# A helical minibinder against a TylF/MycF/NovP-related O-methyltransferase

The target was a TylF/MycF/NovP-related O-methyltransferase from Alphaproteobacteria, possibly one domain of the full protein. Its site combined helices rich in charged residues with loops bearing hydrophobic and small polar side chains.

Target sequence: MATSEIFDMDTNTEALGRRLIEAGYPPLSIKAGNGRVQSGVIRGREPANGYTRGVGLEFGQLARELREHPLYLEALEVSRRRSVVIESRLMNLFLLIAFYFDALQDHNVAEFGAYRGGSSLFMAHLLKRLYPQANMYAFDTFEGMPPVDSSADFHLKGDFSDSDFPGLVQARQQSKLDNLQLVKGLVQDTFPRQVPVGTRFGLAHFDMDIYEPTAYAQSVAWAMMTRGGYFVYDDATVSTCIGATQAVEDLTRSRGLHCEQIYPHFVFRVGL

The starting minibinder, 70 residues long: MTKAEIWAKIDVVQDAILALMQNESDAFANWYFNGKTPESLAAVYAARDIKKREMKKLEKAFFKLYDLLS

Structure prediction before any mutation:
């Protein structure tokens, strides 16, 4: 019996990445800069031609450059008191919106799973500055995790119940983010009904950790993406979010898609 | 402190957060894939409890450090 049969490649976040490599999806990883010029790290690409961001973000030199970038710092200031989001993830969202969105026809953003709203405020600020006609839609119960199937998912009902929705509404007001639509409720009840008919997204950010709401949201959002838009998965490489990993695997198998980045997010180009 | 020193301390805090997440993730993977024993399940809940307590301290430190960047 081969060693790979004994060690199921679905057993941890690294195993998913290796399975994607074996299926022909090259890894995109983040490495600290060591003087290596990373031609794909900051530059965009034509959506029609596909894109592979080499080894991902070069957080040595790139992180220093972003930490001095006025727009990045503005967005960080708006969002920093709401939640701790690992900076490599904020940096990747910044790169997508600030450097790669200009090739897209539509710039609306949907976030599925907002919690305390850190990344929602961050992206809404970027859109306010770069694409003022675009809207940011943040979908969350704002009351914690819904009931989950404990046999398939790690997280329990009520996890993340400390979202502080009134504080998020206040933060939106204080930063004058009229473009941020906070959509309260189960995603199955609110999406797409609470989005104006005809809306298309440049980016859909999936951060709900568990299988069923992720699978629902990605299925519905598929038909609503602009050509070459981005599906971005926050936690699909984390063992405690194995249900989100399963939703990504469903997408890969059912649509034949190749992810163009695995770290810090799984990123897919859709609507091509 | 200089901005560089503040950022270095933020990096230390983020590394500690990632370590808590990794510890929880490792405990879960061990339970899920290695027989789902009562002992390994107890380790999952212990790791979750540790993360819950320590995350509050790390978030507080994180926000204080970001305030210094302003």
């Amino acid at each position: 019996m081969a060693t790979s049969e004994i060690f199921d490649m679905d057993t941890n976040t690294e195993a998913l990445g290796r399975r994607l490599i074996e299926a022909g999806y090259p890894p995109l990883s983040i490495k600290a800069g060591n003087g290596r010029v990373q031609s794909g790290v900051i530059r965009g690409r034509e959506p029609a031609n596909g894109y592979t961001r080499g080894v991902g973000l070069e957080f040595g030199q790139l992180a220093r450059e972003l930490r001095e970038h006025p727009l990045y710092l503005e967005a960080l200031e708006v969002s920093r008191r709401r939640s701790v989001v690992i900076e490599s993830r904020l940096m990747n969202l910044f790169l997508l919106i600030a450097f790669y969105f200009d090739a897209l026809q539509d710039h609306n953003v949907a976030e599925f799973g907002a919690y305390r709203g850190g990344s929602s405020l961050f992206m809404a600020h970027l859109l306010k500055r770069l694409y003022p006609q675009a809207n940011m839609y943040a979908f969350d119960t704002f009351e914690g995790m819904p009931p989950v199937d404990s046999s398939a998912d790690f997280h329990l009902k009520g996890d993340f119940s400390d979202s502080d929705f009134p504080g998020l509404v206040q933060a939106r007001q204080q930063s004058k983010l009229d473009n941020l639509q906070l959509v309260k409720g189960l995603v199955q009840d609110t999406f797409p009904r609470q989005v104006p008919v005809g809306t298309r997204f440049g980016l859909a950010h999936f951060d709900m950790d568990i299988y069923e709401p992720t699978a629902y949201a990605q299925s519905v959002a598929w038909a609503m993406m602009t050509r070459g838009g981005y599906f971005v998965y926050d936690d699909a490489t984390v063992s405690t979010c194995i249900g989100a990993t399963q939703a990504v695997e469903d997408l890969t198998r059912s649509r034949g898609l190749h992810c163009e980045q695995i770290y810090p997010h799984f990123v897919f180009r859709v609507g091509l | 402190m200089t901005k560089a020193e503040i950022w270095a301390k933020i990096d230390v805090v983020q590394d500690a957060i990632l370590a808590l997440m990794q510890n929880e993730s490792d405990a879960f993977a061990n339970w899920y894939f290695n027989g789902k024993t009562p002992e390994s399940l107890a380790a999952v809940y212990a790791a979750r409890d540790i993360k819950k307590r320590e995350m509050k301290k790390l978030e507080k430190a994180f926000f204080k450090l970001y305030d210094l960047l302003s």

All structures and outcomes described here were computed from models of the interface, not measured.

## Along the target's loops

The first candidate combined glutamate 24 to alanine, arginine 48 to isoleucine and phenylalanine 62 to isoleucine, and was predicted to yield a looser binder. The original side chains had rested against the target's Phe154, Leu156, Thr240 and Val84. No reliable pose emerged to explain the loss, and the starting design remained the current lead.

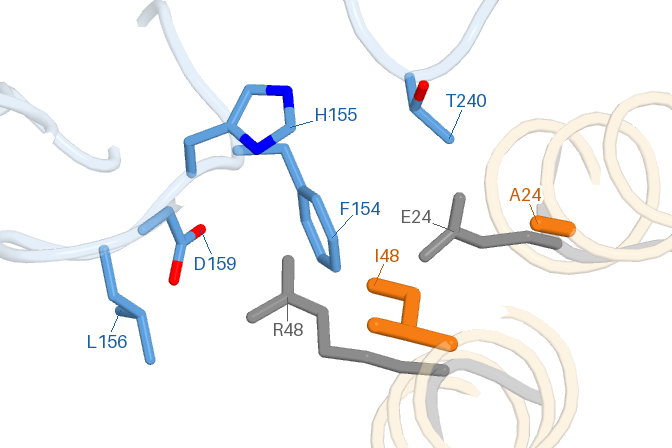
Arginine 48 to isoleucine and glutamate 24 to alanine, with old side chains gray, new ones orange, and target residues, including Phe154 and Thr240, blue. Dashes in these pictures mark polar contacts in a single prediction; the text follows the consensus of the predictions, so the two can differ.

For methionine 21 to glutamate, the predicted binding outlook was neutral. Methionine had no stable partner, and glutamate only grazed the target's Arg89, forming no salt bridge. The edit was not kept.

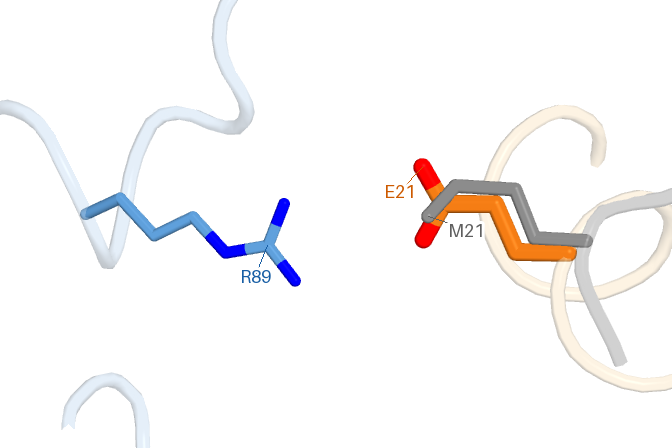
Methionine 21 to glutamate, beside target Arg89.

Were the binder to take on phenylalanine 28 to proline, the expected result would be a large loss of binding. The ring had lain against the target's Phe154, Ser239, Thr240 and Ile242. Proline probably sacrificed that packing and disturbed the first helix, though this discarded candidate could not be placed reliably.

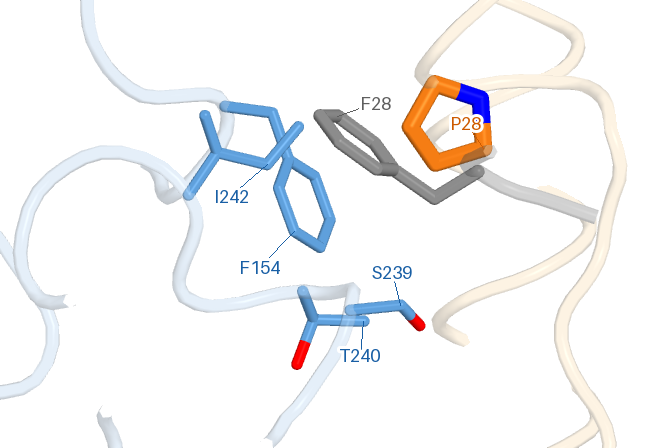
Phenylalanine 28 to proline, with target Phe154, Ser239, Thr240 and Ile242.

## The Arg67 helix and the Phe154 loop

Following lysine 3 to arginine, tryptophan 7 to histidine and phenylalanine 62 to glutamine, predicted affinity increased greatly. Where lysine had lacked a steady contact, Arg3 formed a salt bridge with the target's Glu68. Tryptophan had leaned on target Arg67 and Glu87, whereas His7 hydrogen-bonded to Arg67 and Glu68, plausibly a better match for this charged surface.

Gln62 only brushed the target's Val84 and Val85, where phenylalanine had packed against Val84. The pose shifted, and binder Gln14 gained a hydrogen bond to the target backbone at Val85. No edit could be credited alone, and all three passed into the current lead.

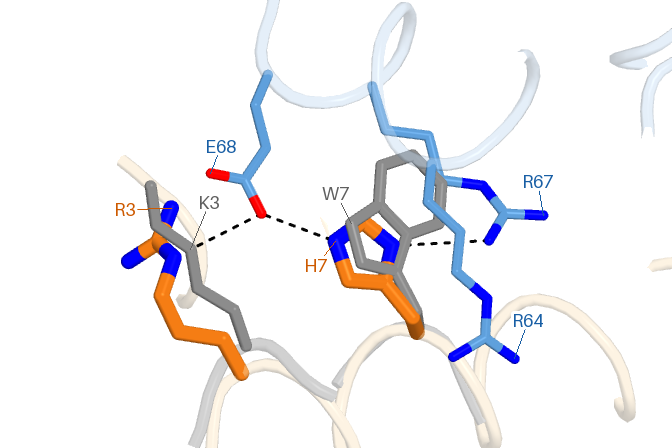
Tryptophan 7 to histidine and lysine 3 to arginine near target Arg64, Arg67 and Glu68, with the old binder superimposed on the new pose.

Once alanine 4 to lysine, isoleucine 10 to tyrosine and arginine 48 to histidine were made, the modelled interaction was severely undermined. Lys4 lost alanine's glancing contact with target Arg64, while Tyr10 reached target Glu87 as well as Arg67. His48 gave up arginine's packing against target Phe154 and its salt bridge to Asp159. The cause could not be isolated, and all three were dropped.

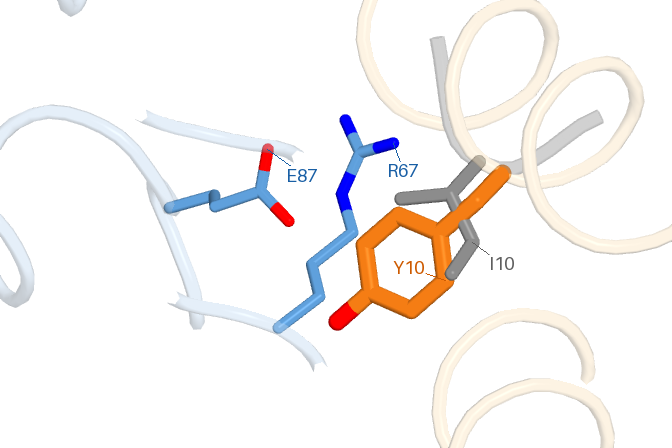
Isoleucine 10 to tyrosine, with target Arg67 and Glu87.

As for arginine 48 to glutamate, the binder was predicted to bind about as well as before. The salt bridge to target Asp159 gave way to neighbouring like charges, and some nearby packing disappeared. That bridge therefore seemed dispensable, although the current lead kept arginine.

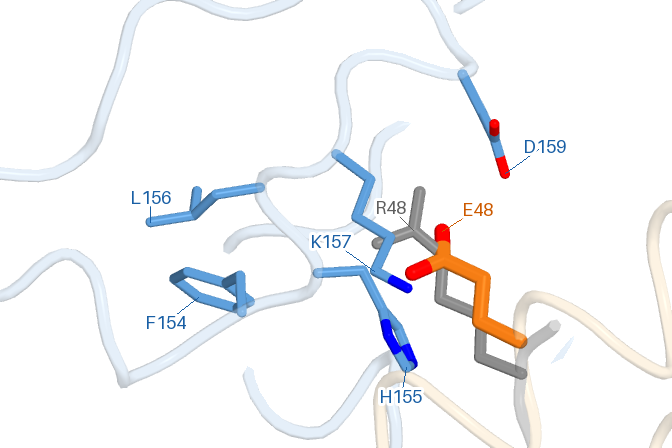
Arginine 48 to glutamate, near target Phe154, Leu156 and Asp159.

## The Val84 loop and the flanks

Glutamine 14 to glutamate, glutamine 62 to leucine and phenylalanine 63 to histidine together yielded a much looser binder in the prediction. Glu14 kept a hydrogen bond to the target backbone at Glu87 but lost the one at Val85, and brought negative charge close to Glu87. In the shifted pose, Leu62 found no lasting contact, His63 exchanged packing for a bond to the backbone of target Arg80, and binder His7 lost its bonds to target Arg67. Charge repulsion may have contributed, and the candidate was set aside.

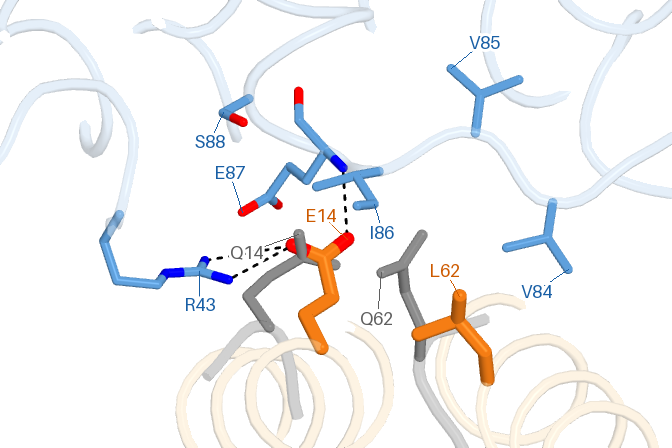
Glutamine 14 to glutamate and glutamine 62 to leucine, with target Val84, Val85, Ile86 and Glu87.

Tyrosine 45 to valine had a neutral computed binding outlook. Tyrosine's contact with target Leu156 vanished, suggesting that it had contributed little. The current lead was unchanged.

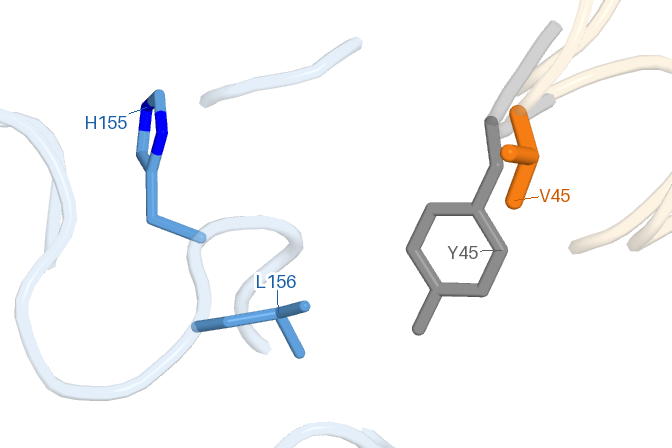
Tyrosine 45 to valine, beside target His155 and Leu156.

Were the binder to adopt arginine 3 to methionine, glutamate 24 to isoleucine and leucine 69 to lysine, a loss of binding would be expected. Met3 touched target Glu68 without a salt bridge, and Ile24 retained little of glutamate's contact with target Thr240. Lys69 traded packing against target Glu68 for a hydrogen bond to the Arg67 backbone. The missing charge pair was one plausible cause, and none of the edits was retained.

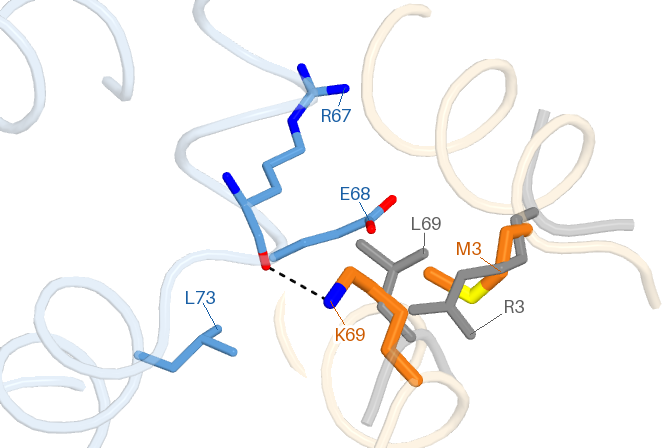
Leucine 69 to lysine and arginine 3 to methionine, with target Arg67, Glu68 and Leu73.

After serine 25 to asparagine, predicted affinity was maintained. Asparagine kept the hydrogen bond to the backbone of target Ser239 and replaced serine's other bonds there with packing, apparently an even exchange. Serine stayed in the current lead.

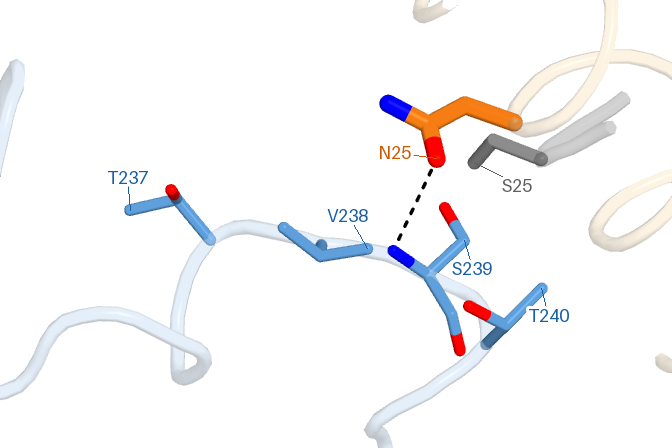
Serine 25 to asparagine, near target Val238, Ser239 and Thr240.

Once arginine 3 to histidine, histidine 7 to glutamate and phenylalanine 28 to glutamine were introduced, the computed interaction was greatly weakened. His3 offered target Glu68 a hydrogen bond in place of a salt bridge. Glu7 paired with target Arg64 but lost histidine's hydrogen bonds and sat near the like-charged Glu68. Gln28 still met target Phe154 and Thr240, but not Ser239. Both repulsion and the missing aromatic ring could have hurt this candidate, which was dropped.

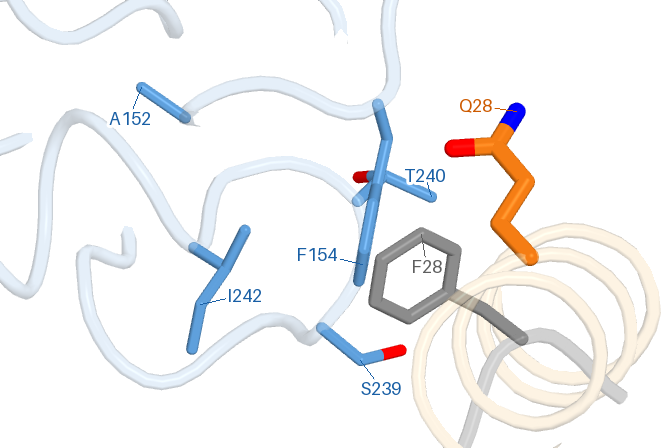
Phenylalanine 28 to glutamine, with target Phe154, Ser239, Thr240 and Ile242.

As for leucine 41 to isoleucine, tyrosine 45 to leucine and arginine 48 to phenylalanine, the binder ended up with worse predicted binding. None of the new side chains held a contact, whereas Tyr45 and Arg48 had engaged the target's Phe154 loop. Single edits had removed those contacts harmlessly, so their loss did not readily explain the result. The current lead stood.

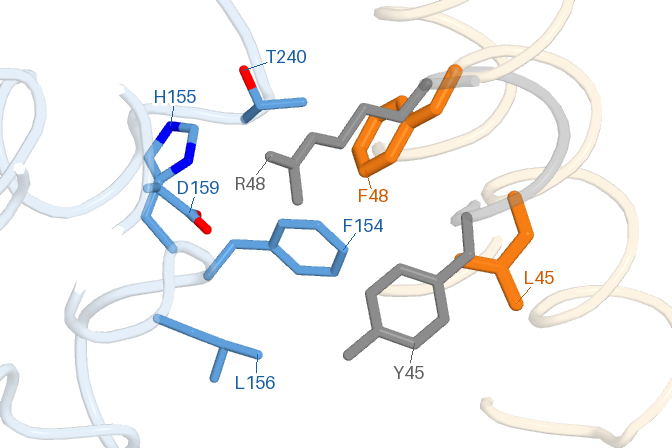
Arginine 48 to phenylalanine and tyrosine 45 to leucine, near target Phe154, Leu156 and Asp159.

## From Arg80 to Ile86 on the target

Glutamine 62 to tryptophan, applied alone, was predicted to yield a far looser binder. The large ring settled on target Val84, which glutamine had only skimmed. The pose shifted, and binder His7 lost its hydrogen bonds to target Arg67. Several contacts of the starting design returned, suggesting that an aromatic ring here pushed the binder toward its earlier arrangement. Glutamine was retained.

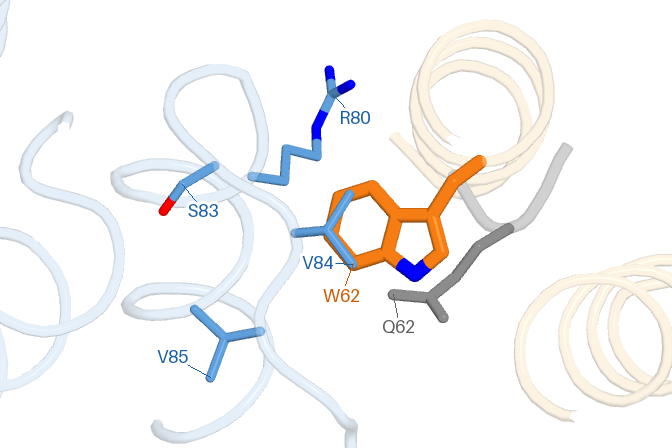
Glutamine 62 to tryptophan, with target Arg80, Ser83, Val84 and Val85.

For isoleucine 17 to arginine, the modelled binding outlook was strongly negative. Packing moved from target Val85 to Ile86, binder Gln14 lost its bond to the Val85 backbone, and binder His7 lost its bonds to target Arg67. A long, charged side chain probably fitted this hydrophobic stretch poorly, and isoleucine stayed.

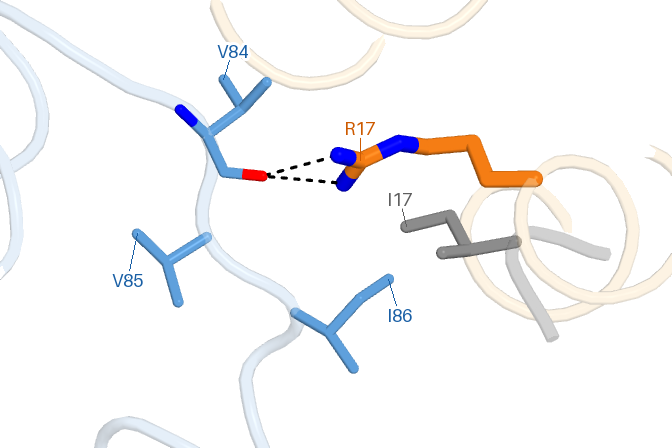
Isoleucine 17 to arginine, beside target Val84, Val85 and Ile86.

With phenylalanine 63 to asparagine, the expected result was an improvement in binding. The ring had rested on target Leu76 and Arg80, whereas Asn63 hydrogen-bonded to Arg80 through both backbone and side chain. Binder Ile17 and Met55 also gained contact with target Val84. These gains apparently outweighed the loss of some His7 contacts, including its backbone bond to target Arg67, and the approach of binder Asp11 to target Glu87. This candidate became the current lead.

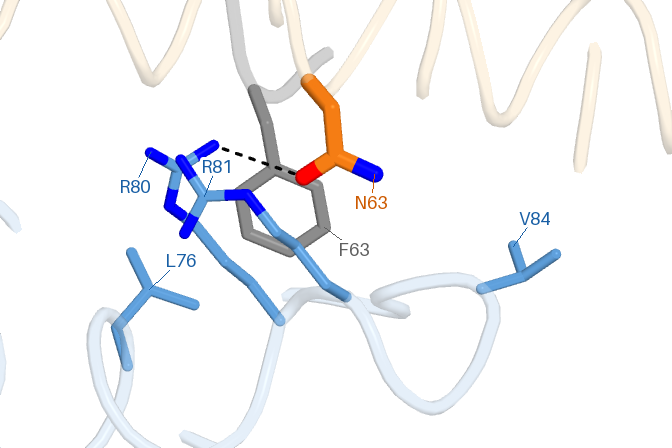
Phenylalanine 63 to asparagine, with target Leu76, Arg80, Arg81 and Val84.

## The whole interface

The best design carried lysine 3 to arginine, tryptophan 7 to histidine, phenylalanine 62 to glutamine and phenylalanine 63 to asparagine. It was predicted to bind far better than the start, with a confidently modelled interface.

Final sequence: MTRAEIHAKIDVVQDAILALMQNESDAFANWYFNGKTPESLAAVYAARDIKKREMKKLEKAQNKLYDLLS

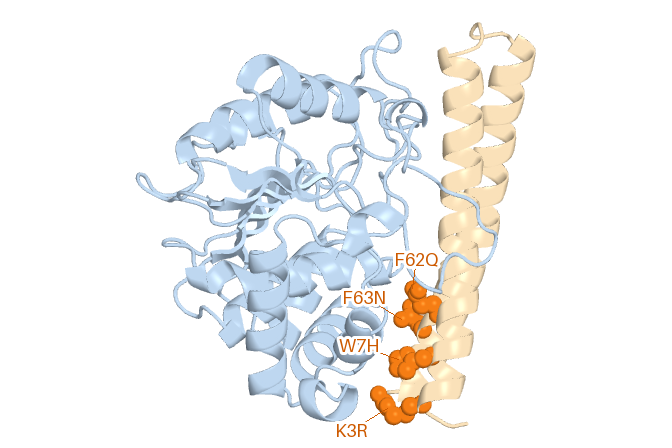
The final complex, with the target pale blue, the binder pale orange and side chains that differ from the start as orange spheres.

The predictions favored polar partners for the target's charged helices: binder Arg3 and His7 at target Arg67 and Glu68, and binder Asn63 at target Arg80. Of these, only Asn63 was shown to help on its own. Along the target's Val84 to Glu87 stretch, they favored a compact hydrophobic residue at binder position 17 and neutral amides at 14 and 62, although position 14 was never edited alone. Binder Phe28 covered the patch around target Phe154 and Thr240, and both candidates lacking it fared much worse.

Binder positions 21, 25, 45 and 48 each tolerated a single edit. The predictions argued against proline at 28, arginine at 17 and tryptophan at 62 and, less certainly, against new acidic side chains beside the target's Glu68 or Glu87.